User: The target is a flavin reductase family protein from Arthrobacter. Residues are numbered sequentially along each chain as shown.
Target sequence: MSPHSALPAIDAQGLMEAFAGWGSAATVVTVNGADGMPCGVGASAAGPVSQDPPLIHVTLWRSPAARRVLGNSTFAVNVLSQVQAEGARRIARGSASGLVWRNDGGVPVLSGNTATIVCAPWNVYDGGDHVLLVGEVLKYNLGAARPLVLGYGLQSGTDEGGLQPMPVLWSWGRSGL
Starting antibody, VH and VL: VH: QVQLVQSGAEVKKPGSSVKVSCKASGGSLSNHLLSWVRQAPGQGLEWMGWIAFTSGRANYAQKFQGRVIITADESSNTAYMELNSLKSEDTAVYYCAKKGYYQDSSGNYYYTDAFDIWGQGTMVTVSS VL: DIVLTQTPLSLPVSLGDQASISCRSSQSLLDYDGETYLHWYLQKPGQSPKLLIYKASNRASGVPDRFSGSGSGTDFTLKISRVEAEDLGVYFCSQSYNVLKATFGAGTKLELK

Backbone model:
Amino acid sequence: MSPHSALPAIDAQGLMEAFAGWGSAATVVTVNGADGMPCGVGASAAGPVSQDPPLIHVTLWRSPAARRVLGNSTFAVNVLSQVQAEGARRIARGSASGLVWRNDGGVPVLSGNTATIVCAPWNVYDGGDHVLLVGEVLKYNLGAARPLVLGYGLQSGTDEGGLQPMPVLWSWGRSGL
Amino acid sequence: QVQLVQSGAEVKKPGSSVKVSCKASGGSLSNHLLSWVRQAPGQGLEWMGWIAFTSGRANYAQKFQGRVIITADESSNTAYMELNSLKSEDTAVYYCAKKGYYQDSSGNYYYTDAFDIWGQGTMVTVSS
Amino acid sequence: DIVLTQTPLSLPVSLGDQASISCRSSQSLLDYDGETYLHWYLQKPGQSPKLLIYKASNRASGVPDRFSGSGSGTDFTLKISRVEAEDLGVYFCSQSYNVLKATFGAGTKLELK
């Protein structure tokens, strides 16, 4: 609920259920950290924005990890593949263990991606508890493996103890890598 | 550590343009956004925009959109700010600045989101 | 845009005094990550600004512990427990809640009586 809204509150549980059937490619944004160590954050959503200029977006939870990404002049958008499924499960649990890093012209990227898209920041828009980062595509490459698709909705483990279901993509950008 | 060194003071007439440089030494800006901030005499600070050093892509504060051009030359580790159609109210000290990280006693880095390194400033005077 | 209002605009002190400077934001600077994106700078005469406090209460490297920042939400305070001559100058608050942007308060001049 917005603290300043005069309108009736939207049922957040009901809204998340509306997205239960949606899927999106698992996406991780990666940058160089202050000490040259690679770091990153999972995106809640990503997709194309424009062909001319070539723009994409990523939607990032407002977090310290996201602010590290936003403070860089170059970032990589790693569209994960099915061969990275165990890595994605660890990222969803807040762990960077098992990730395989590579360097792409001075930009850290993950190994095994369906696609790697290297961007400069174009603009950042307020998205409530998220930000919408628009990137200008500088270069890209494609891998052979098929994309790993994650959902926003239901996961069988979300019913333990009667806890509210939690979308995989909604939660996975809370911790940095 | 990185130092930002700016070009010297300039005196300009109304309607003309000014181009201020900001050169980094002691480190590379290749992975950083560089901002420009100005300060009119006796006044506060006003953010003008930033540039992504490796791409040369700039983003501007709405007030300056259309009048300011921020560029970068990665090979010389230098950024430039050009302000066109100068008016007397553009008389100010112009700074370049970057955001930084804090390293704690355990060696962990934290992005401060604050400007921790500033150039020495460039006075631009616009007068008839 | 987020407006920062500093008070007082001028603060005369004697060396050894405690000083207190206020900054009020037109909206909350507490972000969804639990951090508060309000910073303090000192600008000495003829010099560029230097970072003192980031994220409301964290002292930057090399800043003496006589400086402390406090507040959350919309109301912030910078305190100097015992003013020294090197502390004289203009203090600015700044916000970075608007990601990749900044606005600044008008400044508070700390000067000798």
The structures and binding outcomes discussed here all come from a structure prediction model, not from measurements. Round one is a substitution in VL, D to W at position 33, a small acid replaced by a large aromatic. Does the D33W variant enhance binding of the antibody to the target?

Advisor: No, it is predicted to reduce binding, and by a large margin, so the starting design remains the incumbent. D33 sits in CDR-L1, where it lies against the target's S63 and P64. With W33 the model can't settle on a reliable placement, so there are no new contacts to read. A likely reason is size: tryptophan is far bulkier than the aspartate that fits there.

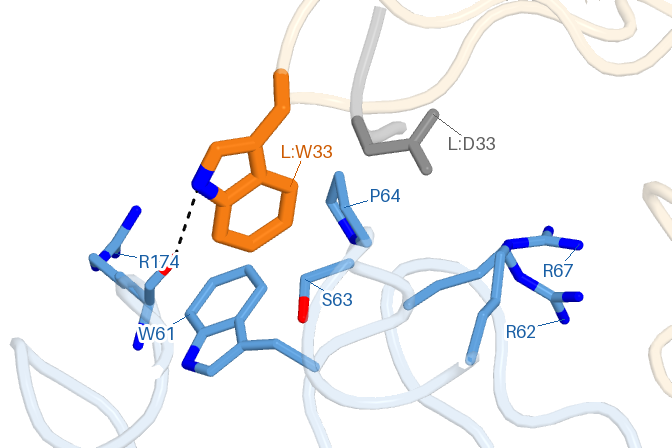
VL D33W in close-up, with the old side chain in gray, the new one in orange and the target's W61, R62, S63, P64, R67 and R174 in blue. Dashes in these pictures mark polar contacts in a single prediction; a bond that most other predictions lack is treated as absent in the text.

User: Next, in VH, S to Q at position 30, which exchanges a short polar side chain for a longer one. Keep or toss, binding-wise?

Advisor: Either; predicted binding is about the same, and the incumbent stays as it was. S30 is in CDR-H1, and its backbone hydrogen-bonds to the target's S73. Q30 makes the same bond. Since the backbone provides this contact, the identity of the side chain probably matters little here.

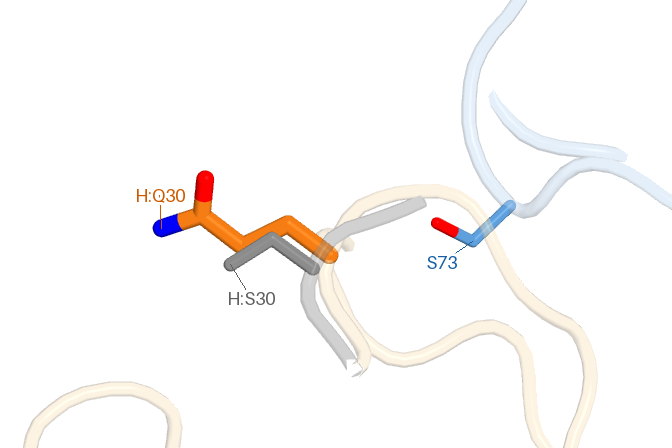
VH S30Q in close-up, with the target's S73.

User: Now VH Y to E at position 111, an aromatic replaced by an acid. Does this substitution impair binding to the target?

Advisor: Yes, binding is predicted to be impaired, and the incumbent is kept. Y111, in CDR-H3, lies against two target arginines, R67 and R68. E111 forms a salt bridge with R68 but loses its contact with R67. Elsewhere, VL V99 picks up a contact with R67, while VH N31 loses N32, L33 loses S73, and T54 loses its hydrogen bond to T74. The new salt bridge apparently doesn't make up for losing the broad aromatic side chain.

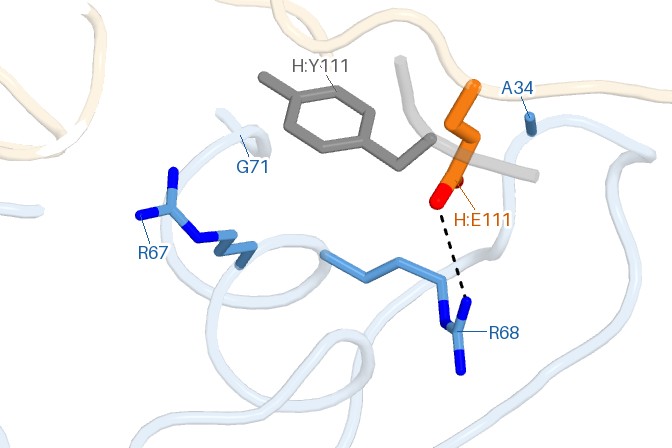
VH Y111E in close-up, with the target's A34, R67, R68 and G71.

User: In the next round, F becomes L at position 53 of VH, one hydrophobic side chain for a smaller one. Does the F53L variant enhance binding?

Advisor: No, predicted binding is essentially unaltered, and the incumbent stands. F53 is in CDR-H2, at the margin of the interface, and does no more than graze the target's S73. L53 does the same. With so little contact to begin with, the loss of the ring probably costs nothing.

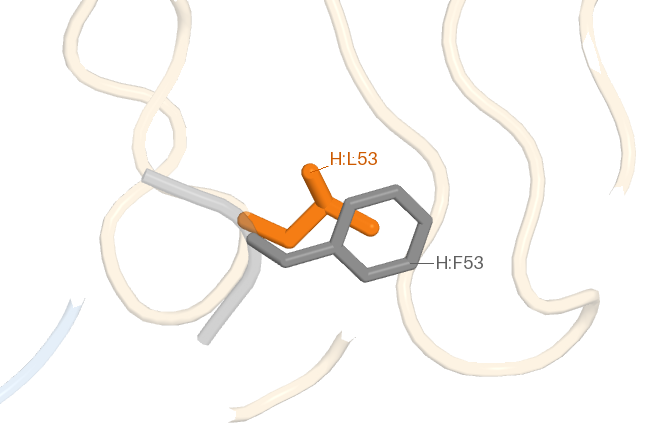
VH F53L in close-up, with no target residue near enough to be drawn.

User: Turning to VL, V to T at position 99, two side chains of similar size but different polarity. Keep or toss?

Advisor: Toss; binding is predicted to become far worse, so the incumbent is unchanged. V99, in CDR-L3, rests against the target's L70 and V124, both hydrophobic. For T99 the model gives no dependable position at the interface. Because the two side chains are so close in size, the likely culprit is threonine's hydroxyl, which is poorly suited to greasy surroundings.

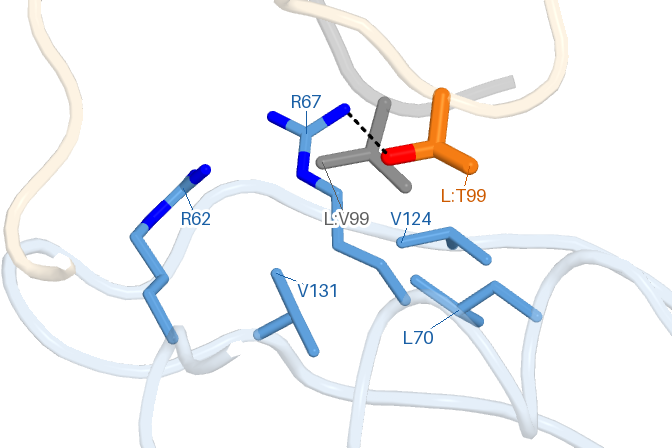
VL V99T in close-up, with the target's R62, R67, L70, V124 and V131.

User: Back in VH, the substitution is A to T at position 52. Does it impair binding?

Advisor: Yes, the model expects weaker binding, and the incumbent holds. A52 is a small CDR-H2 residue that touches the target's S73 and P121. T52 keeps S73 but loses P121. Other VH contacts go too: T54's hydrogen bond to T74, N59's hydrogen bond to N123, and Y111's contact with R67. One plausible reading is that the extra bulk disturbs a close fit around position 52.

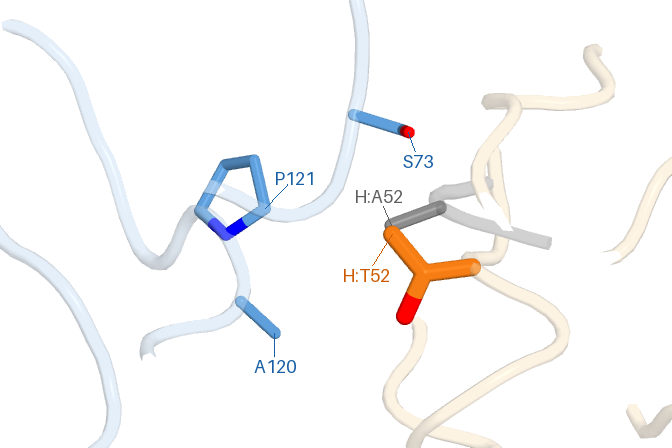
VH A52T in close-up, with the target's S73, A120 and P121.

User: In VL, Y now becomes R at position 37. That places a positive charge in CDR-L1. Does the Y37R variant enhance binding to the target?

Advisor: Yes, it is predicted to enhance binding, and the design carrying R37 becomes the incumbent. Y37 both hydrogen-bonds to the target's R67 and lies against it. R37 keeps the contact but gives up the hydrogen bond and brings a like charge close to R67, which would normally be unfavorable. In VH, R57 gains contacts with A120 and E136 and Y110 gains one with R68, while H32 loses its backbone hydrogen bond to S73, A52 loses P121, and R57 loses W122. These mixed changes don't explain the gain.

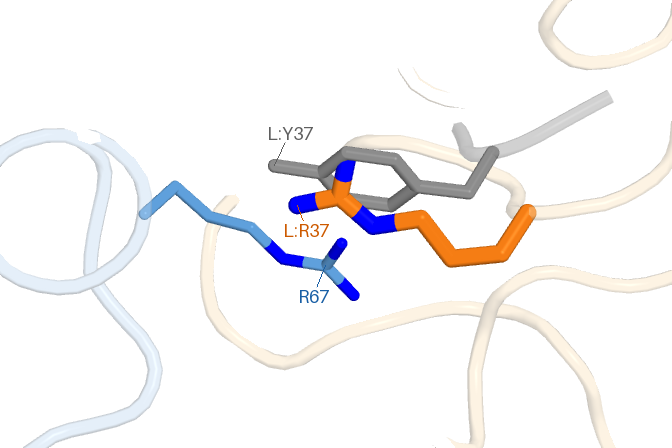
VL Y37R in close-up, with the target's R67.

User: Three substitutions come together on that incumbent: VH H to A at position 32, VH R to H at position 57, and VL V to F at position 99. Keep or toss?

Advisor: Keep; predicted binding improves, and all three are carried forward. In CDR-H1, H32 only skims S73, whereas the backbone of A32 hydrogen-bonds to it. In CDR-H2, R57 has a salt bridge with the target's E136 and touches A120; H57 trades these for contact with W122 and a hydrogen bond to W122's backbone. In CDR-L3, F99 keeps V99's contacts with L70 and V124 and adds R62, R67 and V131, as might be expected of a larger hydrophobic side chain. VH N31 also gains bonds to N72 and S73, though S55, Y110 and Y111 each lose a contact. The three were tried only as a set, so the gain can't be assigned to any one of them.

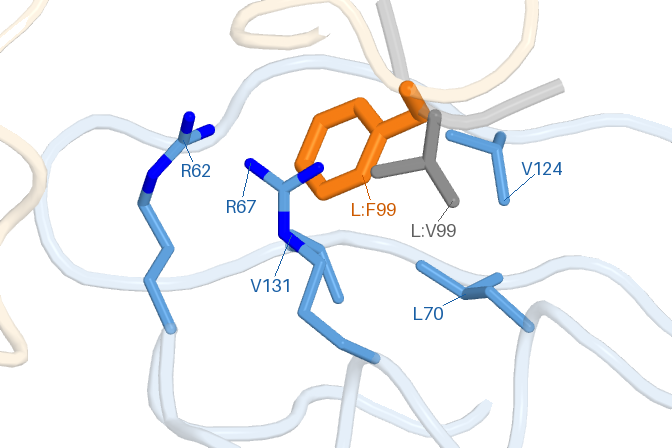
VL V99F, one of the round's three substitutions, with the target's R62, R67, L70, V124 and V131.

User: The following round pairs two VH substitutions, L to F at position 33 and Y to K at position 109. Does the pair impair binding?

Advisor: No, it is predicted to improve binding, and both changes join the incumbent. F33, in CDR-H1, keeps L33's contacts with the target's G71, N72 and S73 and adds P121, perhaps because its side chain is larger. K109, in CDR-H3, still touches A34 but no longer D35. Nearby, T54 gains a backbone hydrogen bond to S73 and a contact with T74. Y111 moves from R67 toward G71, and N31 loses a backbone bond to S73. Which substitution matters more is unresolved.

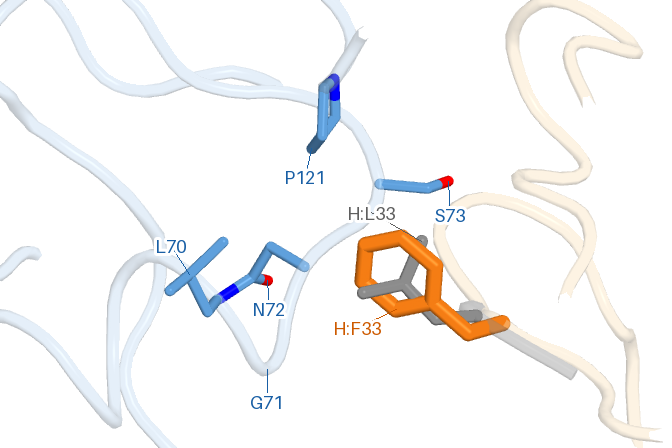
VH L33F, one of the round's two substitutions, with the target's L70, G71, N72, S73 and P121.

User: A to T at position 52 of VH returns, now alongside D to T at position 31 of VL. Does this double variant enhance binding?

Advisor: No, it is predicted to reduce binding severely, and the incumbent is retained. VL D31, in CDR-L1, forms salt bridges with the target's R62 and R67. VH A52 makes only light contact with S73 and P121. The model finds no trustworthy placement for either threonine. Losing a negative charge that faces two arginines is a reasonable suspect, but T52 was also unfavorable by itself in the earlier background, so the blame can't be divided.

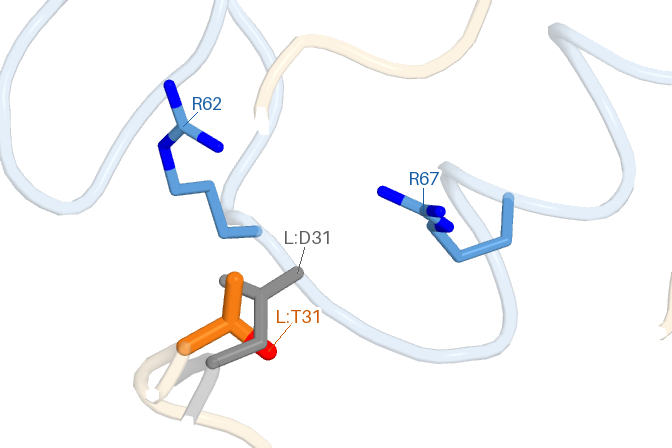
VL D31T, one of the round's two substitutions, with the target's R62 and R67.

User: Next is VH T to N at position 112, one polar residue for another in CDR-H3. Keep or toss?

Advisor: Keep; binding is predicted to improve, and N112 enters the incumbent. Neither T112 nor N112 has a lasting contact with the target. The visible change is next door, where Y111 gains hydrogen bonds to the backbone of the target's N32 and G33, plus contact with G33 itself. The benefit may therefore be indirect, through the neighboring tyrosine, but the contacts alone don't establish how.

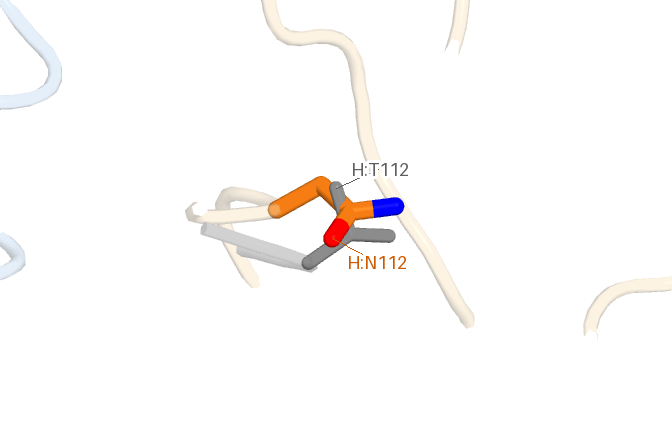
VH T112N in close-up, with no target residue near enough to be drawn.

User: Two more together: VH Y to V at position 111, and VL F back to V at position 99. Does this pair impair binding?

Advisor: Yes, binding is predicted to be impaired, and the incumbent is kept. Y111 hydrogen-bonds to N32, G33 and N72 and also touches G33, A34, R68 and G71; V111 retains only G71. F99 touches R62, A66, R67, L70, V124 and V131; V99 retains only L70. VL Y97 also loses its backbone hydrogen bond to R67, while VH Y110 gains contact with R68. Both new side chains are smaller and reach less of the target, though their separate costs are unknown.

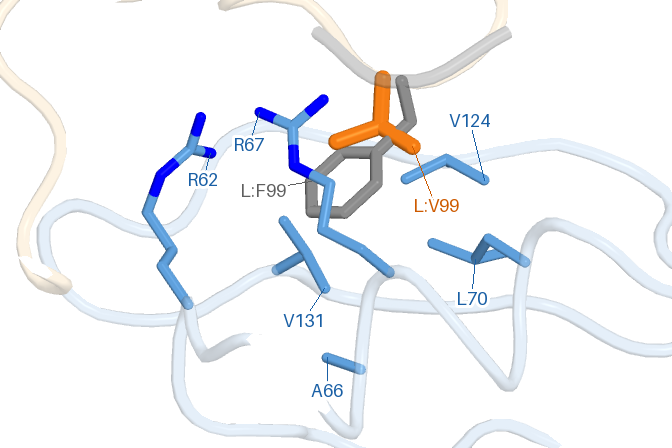
VL F99V, one of the round's two substitutions, with the target's R62, A66, R67, L70, V124 and V131.

User: Three VH substitutions now: A to W at position 32, A to L at position 52, and H to I at position 57. Does the triple variant enhance binding?

Advisor: No, the prediction is a large loss of binding, and the incumbent stays. In the incumbent, A32's backbone bonds to S73, A52 lightly touches S73 and P121, and H57 engages W122 by contact and by a hydrogen bond to its backbone. The model places none of the three replacements reliably. Added bulk at the two alanines could be to blame, as could the loss of histidine's polar group, but nothing separates them.

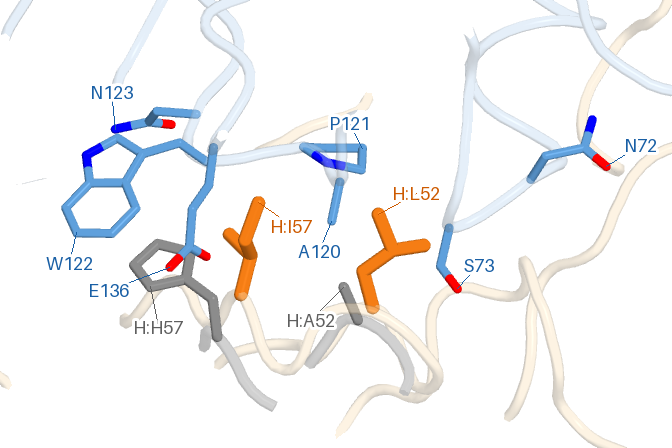
VH H57I and A52L, with the variant laid onto the earlier design's pose and the target's N72, S73, A120, P121, W122, N123 and E136.

User: Position 57 of VH again, this time H to Y alone. Keep or toss?

Advisor: Toss; binding is predicted to be far worse, and the incumbent is unchanged. H57's contact with W122 and its hydrogen bond to that residue's backbone give way to contacts with N123 and Y125, and the whole predicted pose shifts. VH N31 loses its contact with N72 and its bonds to N72 and S73, while VL L100 gains V124. Tyrosine is also aromatic, so its larger size is the likelier problem.

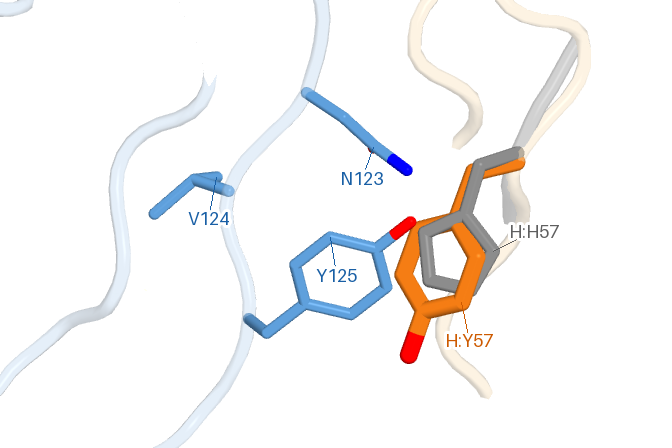
VH H57Y, with the old binder laid onto the new pose and the target's N123, V124 and Y125.

User: Which design is best overall, and what does this target want from a binder?

Advisor: The best is the incumbent from the T112N round, predicted to bind far better than the start. It carries H32A, L33F, R57H, Y109K and T112N in VH, and Y37R and V99F in VL.
Final design, VH and VL: VH: QVQLVQSGAEVKKPGSSVKVSCKASGGSLSNAFLSWVRQAPGQGLEWMGWIAFTSGHANYAQKFQGRVIITADESSNTAYMELNSLKSEDTAVYYCAKKGYYQDSSGNKYYNDAFDIWGQGTMVTVSS VL: DIVLTQTPLSLPVSLGDQASISCRSSQSLLDYDGETRLHWYLQKPGQSPKLLIYKASNRASGVPDRFSGSGSGTDFTLKISRVEAEDLGVYFCSQSYNFLKATFGAGTKLELK

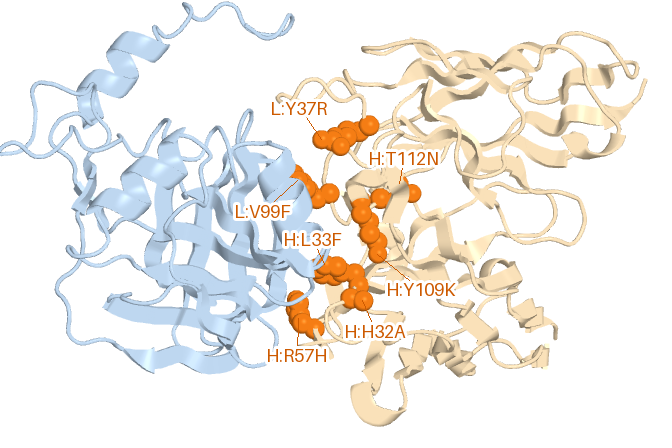
The whole final complex, with the target in pale blue, the binder in pale orange and the side chains that differ from the start as orange spheres.

User: And the lessons, position by position?

Advisor: In VL, the predictions favor a hydrophobic side chain at 99, facing L70 and V124. Threonine fails there alone, and phenylalanine reaches furthest, though it was only tested in company. They also favor keeping the acid at 31, which pairs with R62 and R67, and avoiding tryptophan at 33. Arginine at 37 helps despite sitting near R67, so charge matching isn't the whole story.

In VH, 111 is best left as tyrosine: glutamate is worse alone, and valine is worse alongside F99V. Position 52 favors small alanine, since threonine hurts alone and leucine appears only in a failed trio. Histidine suits 57 beside W122, whereas tyrosine there is strongly disfavored. Phenylalanine at 33 and alanine at 32 belong to improved combinations, so their own shares remain uncertain. Positions 30 and 53 tolerated the one change each was given, and 112 shows that a residue without steady target contact can still matter.